Redesigning a minibinder for a Flavobacteriaceae DUF6985 protein

The target is a DUF6985 domain-containing protein from Flavobacteriaceae, possibly represented here by a single domain. The site spans helices, loops and a little strand, and mixes many acidic side chains with aromatic and aliphatic ones.

Target sequence: MEGEIYLSSWNEFENKKSDFLFEYSIGGDSILETEEIKTYQHKANEYLIKNEEGIKNEILNALVIKYPEIQDIYDFEPDEKKELMPDVIDPNDFKKLIELIRIHFLNIKKDDIGYIGFEFDCKWDIEHGLGIMIHKNRIIKIGGADTSFMEWIAEEDLLNEE

Starting binder, 91 residues: EEEEEEEELEEEIEEVKREIKDLQEALEELQQEDARGARDRYRRRRGGRPNPGDASDLTRAEMLFLMRAIQQAYDYLRQLKEALEARRAAQ

The two are predicted to dock like this:
């Protein structure tokens, strides 16, 4: 199940038209297809819309912290690094490096609010992309695009809570 | 008899946790190998050369397999924990 979502802070960050709509999908990598959007997915959407700018800032700040580790993994030569993975000091430096493609509303919840995945294209790996899973305003995991929709990541977070 | 069933569930839970850890370590190794290959893929696209092999496709297939196996293991772990809780509640 797919649709479109309005994210004004992300539109502004990416210099999109003010009425641009991002795609969303329901269920992540769940093999159980559903005909309805669950209440906790609606609540996840409501929380995202109400807190969009703060959530965007949390995501970008977490990425600033994670990015040096990603740079070390890819280990591009200096001239390639300047193009694909230049150093980042400020969250706004990511405007040139990533692009939000899709939001995933997962079939897993915590405290009646569903987990959300953010799927990005990124300059340093156009094949695997970038993915960030969140719950409300908390960053769960940063990885390749699959991180944005793999339910086991949300299950791991839920079980580690005790 | 009930104690034996609870112990069997607890042992299975720990075995599944070990399996998950092993799968995650294998996935991490493949992710690092794949990232190191991104440099070669970038250069080939820029140079116009065809990809001579399909090693990156095989690596991605292995990564997807491991991700699905991890998901299945977590699904099973959840079932085991629910069964253990149900048995403890019934006592």
């Amino acid at each position: 199940m797919e649709g479109e979502i309005y994210l004004s802070s992300w539109n502004e960050f990416e210099n999109k038209k003010s009425d641009f709509l991002f795609e969303y999908s329901i269920g992540g990598d769940s093999i159980l297809e559903t005909e309805e959007i669950k209440t906790y997915q609606h609540k996840a959407n409501e929380y995202l819309i109400k807190n969009e700018e703060g959530i965007k800032n949390e995501i970008l700040n977490a990425l600033v912290i994670k990015y040096p580790e990603i740079q070390d993994i890819y280990d591009f030569e200096p001239d390639e690094k300047k193009e694909l993975m230049p150093d980042v000091i400020d969250p706004n430096d990511f405007k040139k490096l990533i692009e939000l493609i899709r939001i995933h509303f997962l079939n897993i919840k915590k405290d009646d609010i569903g987990y959300i995945g953010f799927e990005f294209d990124c300059k340093w790996d156009i094949e695997h992309g970038l993915g960030i899973m969140i719950h409300k305003n908390r960053i769960i995991k940063i990885g390749g695009a699959d991180t944005s929709f793999m339910e086991w990541i949300a299950e791991e977070d839920l079980l580690n809570e005790e | 008899e009930e104690e034996e069933e609870e112990e069997e569930l607890e042992e299975e839970i720990e075995e599944v946790k070990r399996e998950i850890k092993d799968l995650q370590e294998a996935l991490e190794e493949l992710q690092q190998e794949d990232a190191r290959g991104a440099r070669d893929r970038y250069r080939r696209r820029r140079g116009g050369r065809p990809n001579p092999g399909d090693a990156s496709d095989l690596t991605r297939a292995e990564m997807l397999f491991l991700m699905r196996a991890i998901q299945q293991a977590y699904d099973y772990l959840r079932q085991l924990k629910e069964a253990l809780e149900a048995r403890r509640a019934a006592q």

Every structure and outcome below comes from computational prediction, with no experimental measurement of binding. Each step mutates the binder and compares the result with the baseline, the best design so far. Target residues are always labelled as such; all others belong to the binder.

Step 1. I70→V shortens a side chain in helix 2. The starting design has no reliable placement on the target, so I70 has no assignable partners. The modelled interaction gets weaker. The variant cannot be placed either, which leaves the cause unknown, and the baseline stays.

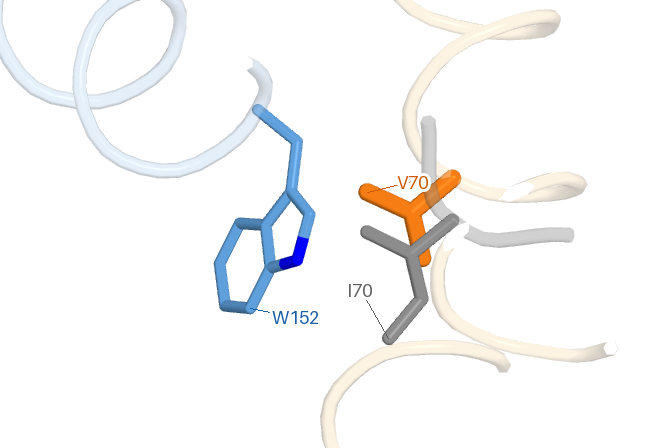
I70→V near target W152, with the old side chain in gray, the new one in orange and target residues in blue. These views use one predicted model apiece and draw its polar contacts as dashes; the discussion ignores those that don't recur across predictions.

Step 2. Y42→E + R43→K alters neighbours in helix 1, neither with known contacts. The pair is predicted to diminish binding and is dropped. It makes the helix more negative, which may suit an acidic site poorly, but the binding mode remains unresolved.

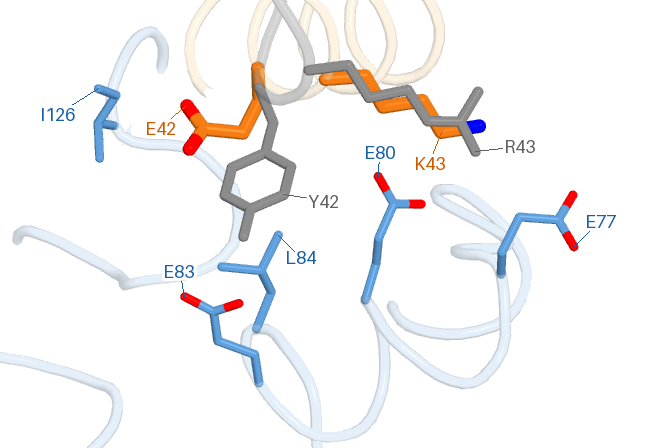
Y42→E + R43→K with target E77, E80, E83 and L84.

Step 3. L77→R puts a charge in place of a helix 2 leucine whose partners are undefined. Predicted binding is about the same. The arginine rests against target L159, but this brings no clear benefit, and L77 stays.

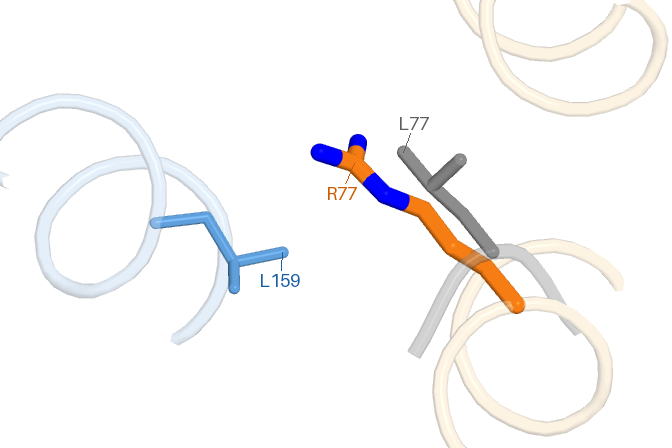
L77→R beside target L159.

Step 4. R43→K + Y74→R changes both helices, again at residues with no established contacts. The modelled interaction weakens. With no trustworthy complex to inspect, neither mutation can be singled out, and both are discarded.

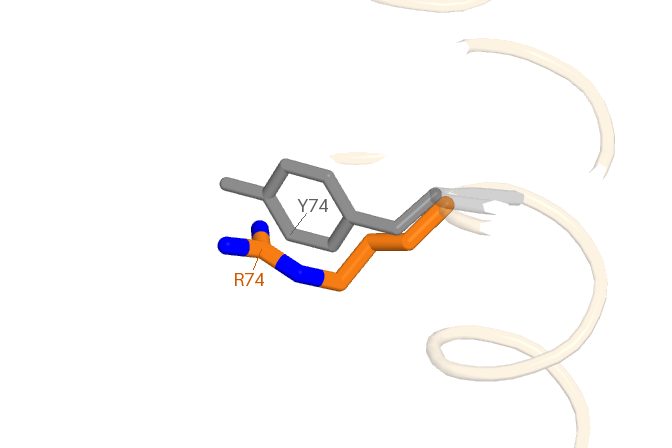
Y74→R, with no target residue close enough to draw.

Step 5. Y74→V replaces the same helix 2 tyrosine, its partners still unknown, with a small branched residue. This is predicted to boost binding greatly and becomes the baseline. The binder now has a defined position, with V74 against target E155. A compact side chain may let the helix approach more closely than tyrosine or arginine allows.

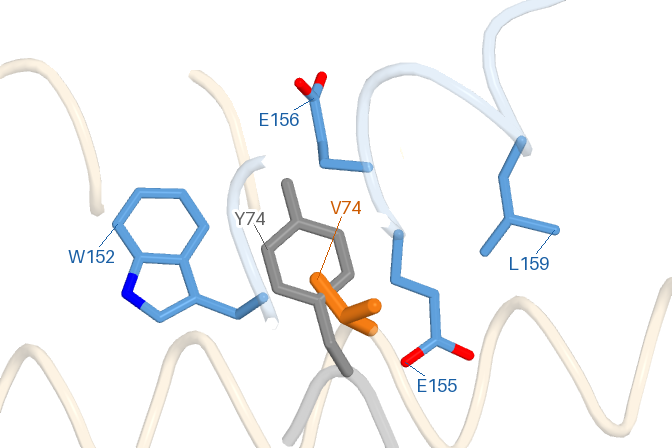
Y74→V among target W152, E155, E156 and L159.

Step 6. R87→A trims a residue late in helix 2 that has no persistent contact with the target. The modelled interaction is essentially unchanged. Alanine makes no lasting contact either, so the position probably matters little to the interface. The baseline keeps R87.

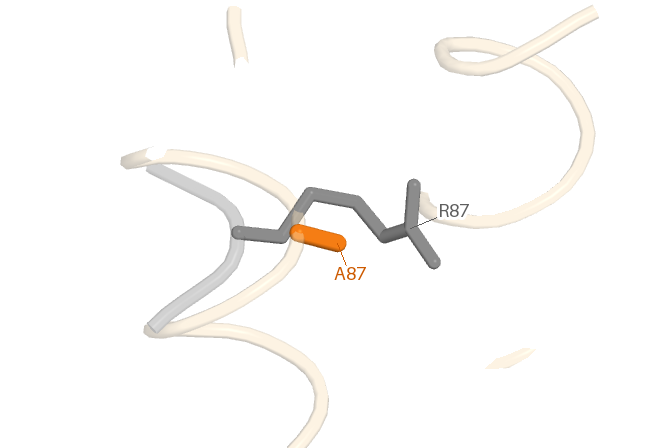
R87→A, with no target residue within drawing range.

Step 7. Q24→E adds a negative charge in helix 1, where glutamine lies against target W152. Predicted binding falls sharply, and the binder loses its defined position. The two side chains are nearly the same shape, so repulsion from nearby target E156 is a plausible cause. Q24 stays.

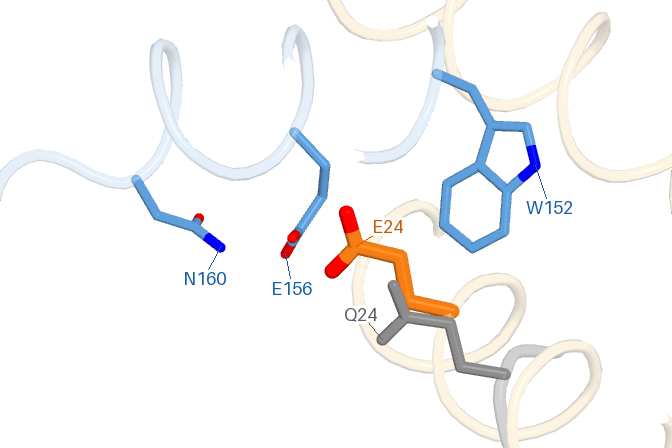
Q24→E near target W152, E156 and N160.

Step 8. R43→Q neutralizes a helix 1 arginine that forms a salt bridge with target E80. The modelled interaction gets weaker, and the mutation is rejected. Glutamine still touches and hydrogen-bonds to target E80, but a neutral amide probably cannot replace the attraction between opposite charges.

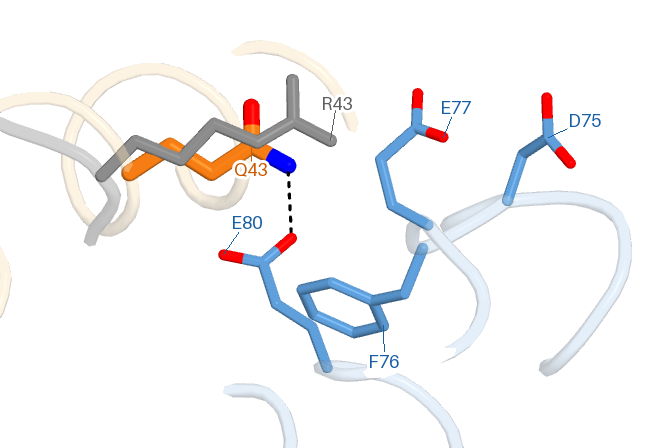
R43→Q with target F76, E77 and E80.

Step 9. R39→Y + D75→K changes a residue in each helix. R39 hydrogen-bonds to the backbone of target Y74 and leans on target F76, while the binder's D75 sits near the like charge of target E155. Together the mutations are predicted to diminish binding severely, and no dependable complex remains. Losing the arginine's backbone bond may outweigh any relief of repulsion, though the effects cannot be separated. Both are dropped.

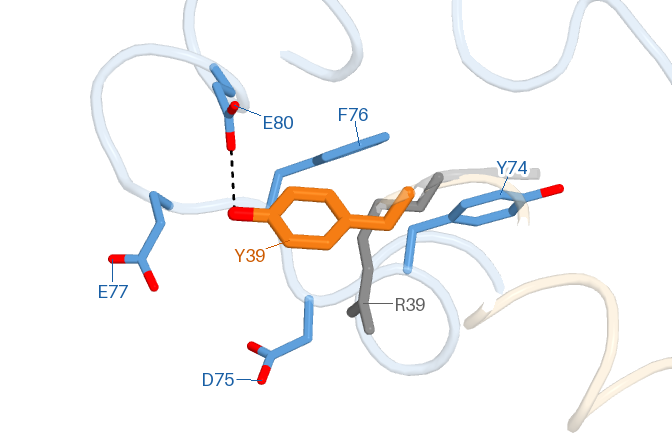
R39→Y alongside target Y74, D75 and F76.

Step 10. D34→A + R60→K involves a helix 1 aspartate that touches and hydrogen-bonds to target H128, and a helix 2 arginine that only grazes target E127 and H128. The modelled interaction becomes much weaker, with the binder's placement uncertain. Alanine cannot supply the side-chain hydrogen bond, but the lysine may also contribute. The baseline stands.

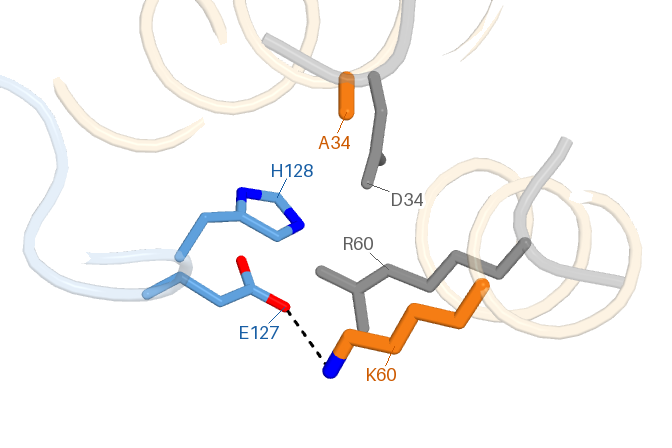
D34→A + R60→K near target E127 and H128.

Step 11. D34→Y, made alone, puts an aromatic ring in place of that partner of target H128. A large loss of binding is predicted, and again the complex is unresolved. Both a smaller and a larger replacement have now featured in weaker designs, suggesting that the histidine favors a short hydrogen-bonding partner. D34 stays.

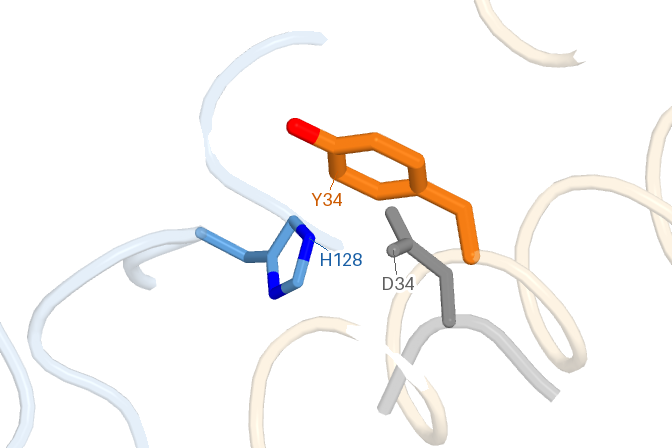
D34→Y next to target H128.

Step 12. A38→V enlarges a helix 1 residue that just brushes target D125, E127 and H128. The modelled interaction gets stronger, and this variant becomes the baseline. Valine nestles against target Y74, D125 and E127, while R60 gains a hydrogen bond to target H128. The added methyl groups likely fill space that alanine leaves empty.

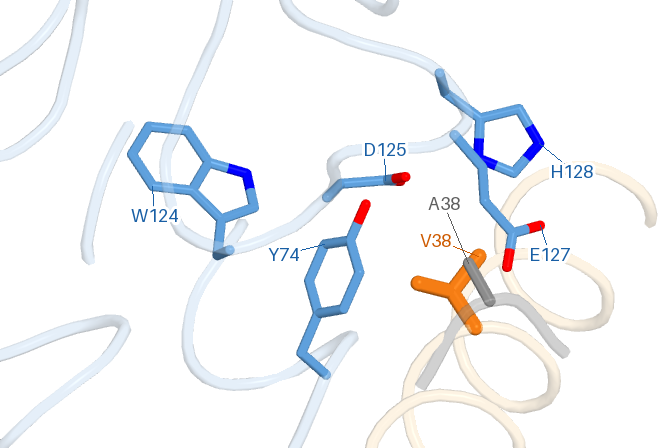
A38→V among target Y74, D125, E127 and H128.

Step 13. Q24→E returns on the new baseline, where glutamine touches target W152 and also hydrogen-bonds to target E156. It is predicted to diminish binding greatly, leaving no credible placement, and is set aside. Glutamate presumably turns a hydrogen bond into repulsion between two acids.

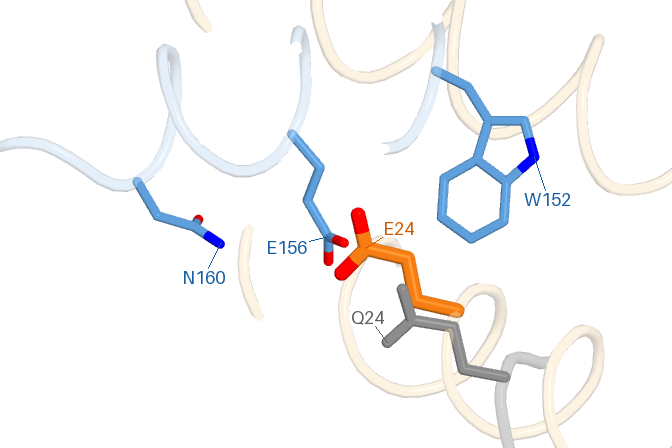
Q24→E in the V38 binder, with target W152, E156 and N160.

Step 14. E28→K + V38→T alters helix 1, where E28 lightly touches target K141 and V38 sits against target Y74, D125 and E127. The modelled interaction gets far weaker, and the binding mode dissolves. Lysine could repel target K141, and threonine makes a snug side chain more polar. Either could be responsible, and neither is kept.

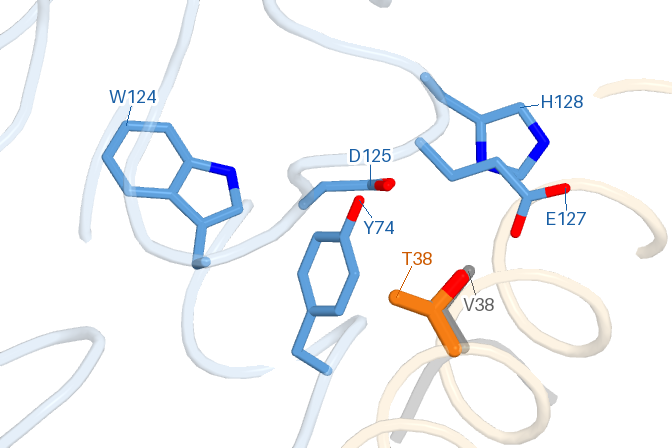
V38→T with target Y74, D125 and E127.

Step 15. Q91→M changes the binder's last residue, which lies outside the helices and makes no stable target contact. Predicted binding drops steeply, and the binder can no longer be placed reliably. The contacts offer no explanation. Q91 stays.

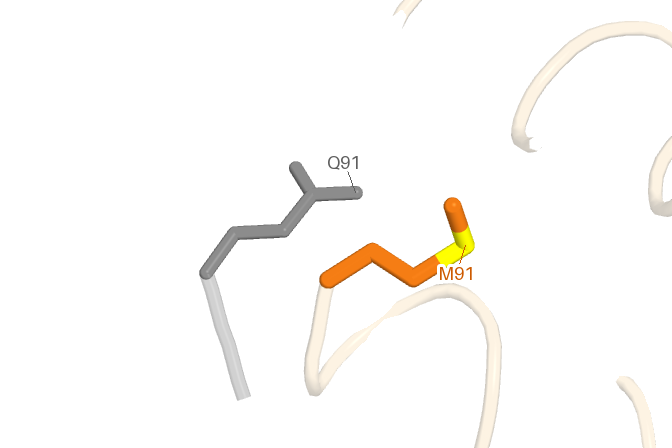
Q91→M, with no target residue near enough to show.

Step 16. Q24→E + M67→N pairs the glutamate with a helix 2 mutation. Beforehand, Q24 contacts target W152 and E156, and M67 lies against target M150. The combination is predicted to boost binding and becomes the baseline. N67 still touches target M150 and adds a hydrogen bond to target W152, which Q71 now also reaches. E24 remains on that tryptophan, close to the like charge of target E156. Since step 13 differs only at position 67, asparagine appears to more than offset the glutamate's cost, although it is not tested alone.

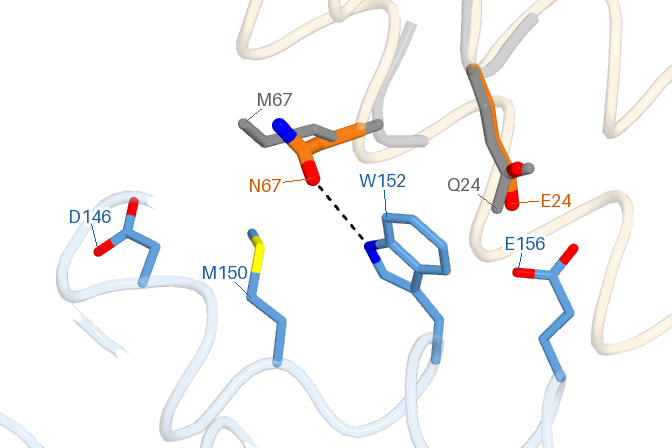
Q24→E + M67→N around target M150, W152 and E156.

Step 17. E8→R + R39→P modifies helix 1. E8 has no regular target partner, whereas R39 hydrogen-bonds to the backbone of target Y74 and D75 and rests on target F76. The modelled interaction weakens drastically, with no settled complex, so the pair is discarded. Proline cannot donate those bonds and tends to break helices, making it the likelier cause, though E8→R is not ruled out.

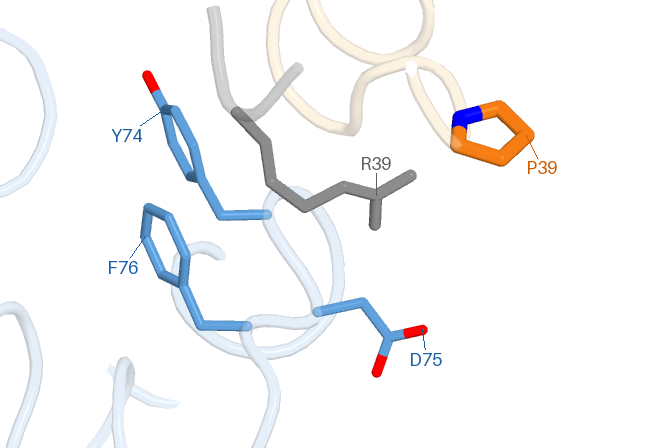
R39→P beside target Y74, D75 and F76.

Step 18. E24→Y + A35→I adds bulk to helix 1. E24 lies on target W152 near the negative charge of target E156, and A35 touches target Y74. The modelled interaction gets stronger, and both mutations are kept. Y24 hydrogen-bonds to target K141 and presses against target M150, W152 and I153, while I35 contacts target Y74 and H128. The binder shifts, bringing K17, I20 and L27 onto target L159, W152 and M150, respectively. In exchange, Q32 leaves target I73, V38 leaves target E127, and R39 loses its bond to the backbone of target Y74. Broader nonpolar contact and less repulsion probably explain the gain, but the credit cannot be divided.

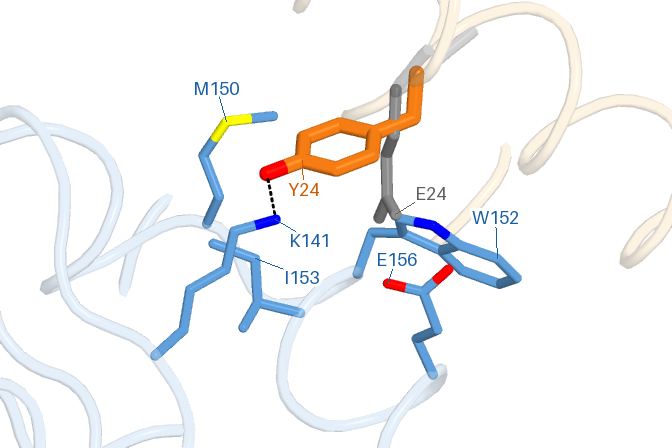
E24→Y with target K141, M150, W152, I153 and E156.

The best design overall comes from step 18. Relative to the start it carries Q24→Y + A35→I + A38→V + M67→N + Y74→V, and it is predicted to bind far more strongly, with a confidently modelled interface.

Final binder: EEEEEEEELEEEIEEVKREIKDLYEALEELQQEDIRGVRDRYRRRRGGRPNPGDASDLTRAEMLFLNRAIQQAVDYLRQLKEALEARRAAQ

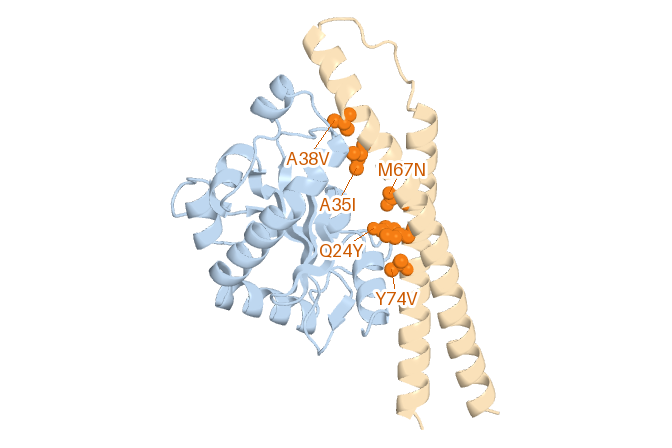
The whole final complex, with the target in pale blue, the binder in pale orange and side chains that differ from the start as orange spheres.

The predictions favor a binder that covers two largely nonpolar patches. Around target M150 and W152, these are I20, Y24, L27, I70 and a compact V74, with the Y24 hydroxyl reaching target K141. N67 helps in the E24 background, though it has no notable contact in the final complex. Around target Y74 and H128, the favored arrangement is branched nonpolar residues at 35 and 38 beside a short hydrogen-bonding D34.

Around these patches, the models favor complementary charges. R39 pairs with target D75, R43 with target E77 and E80, and R41, R45 and R60 with target E127. R78 and K81 meet target E151 and E155, and E28 meets target K141. Y42 adds a hydrogen bond to target E83, while Q71 and the binder's D75 bond to the target loop from D29 to I31. Many of these positions are supported by their modelled contacts alone.

The predictions argue against tyrosine at 34 or 74, neutralizing R43, and an uncompensated acid at 24. They also caution, from paired mutations only, against replacing R39, putting lysine at 28 or making position 38 polar.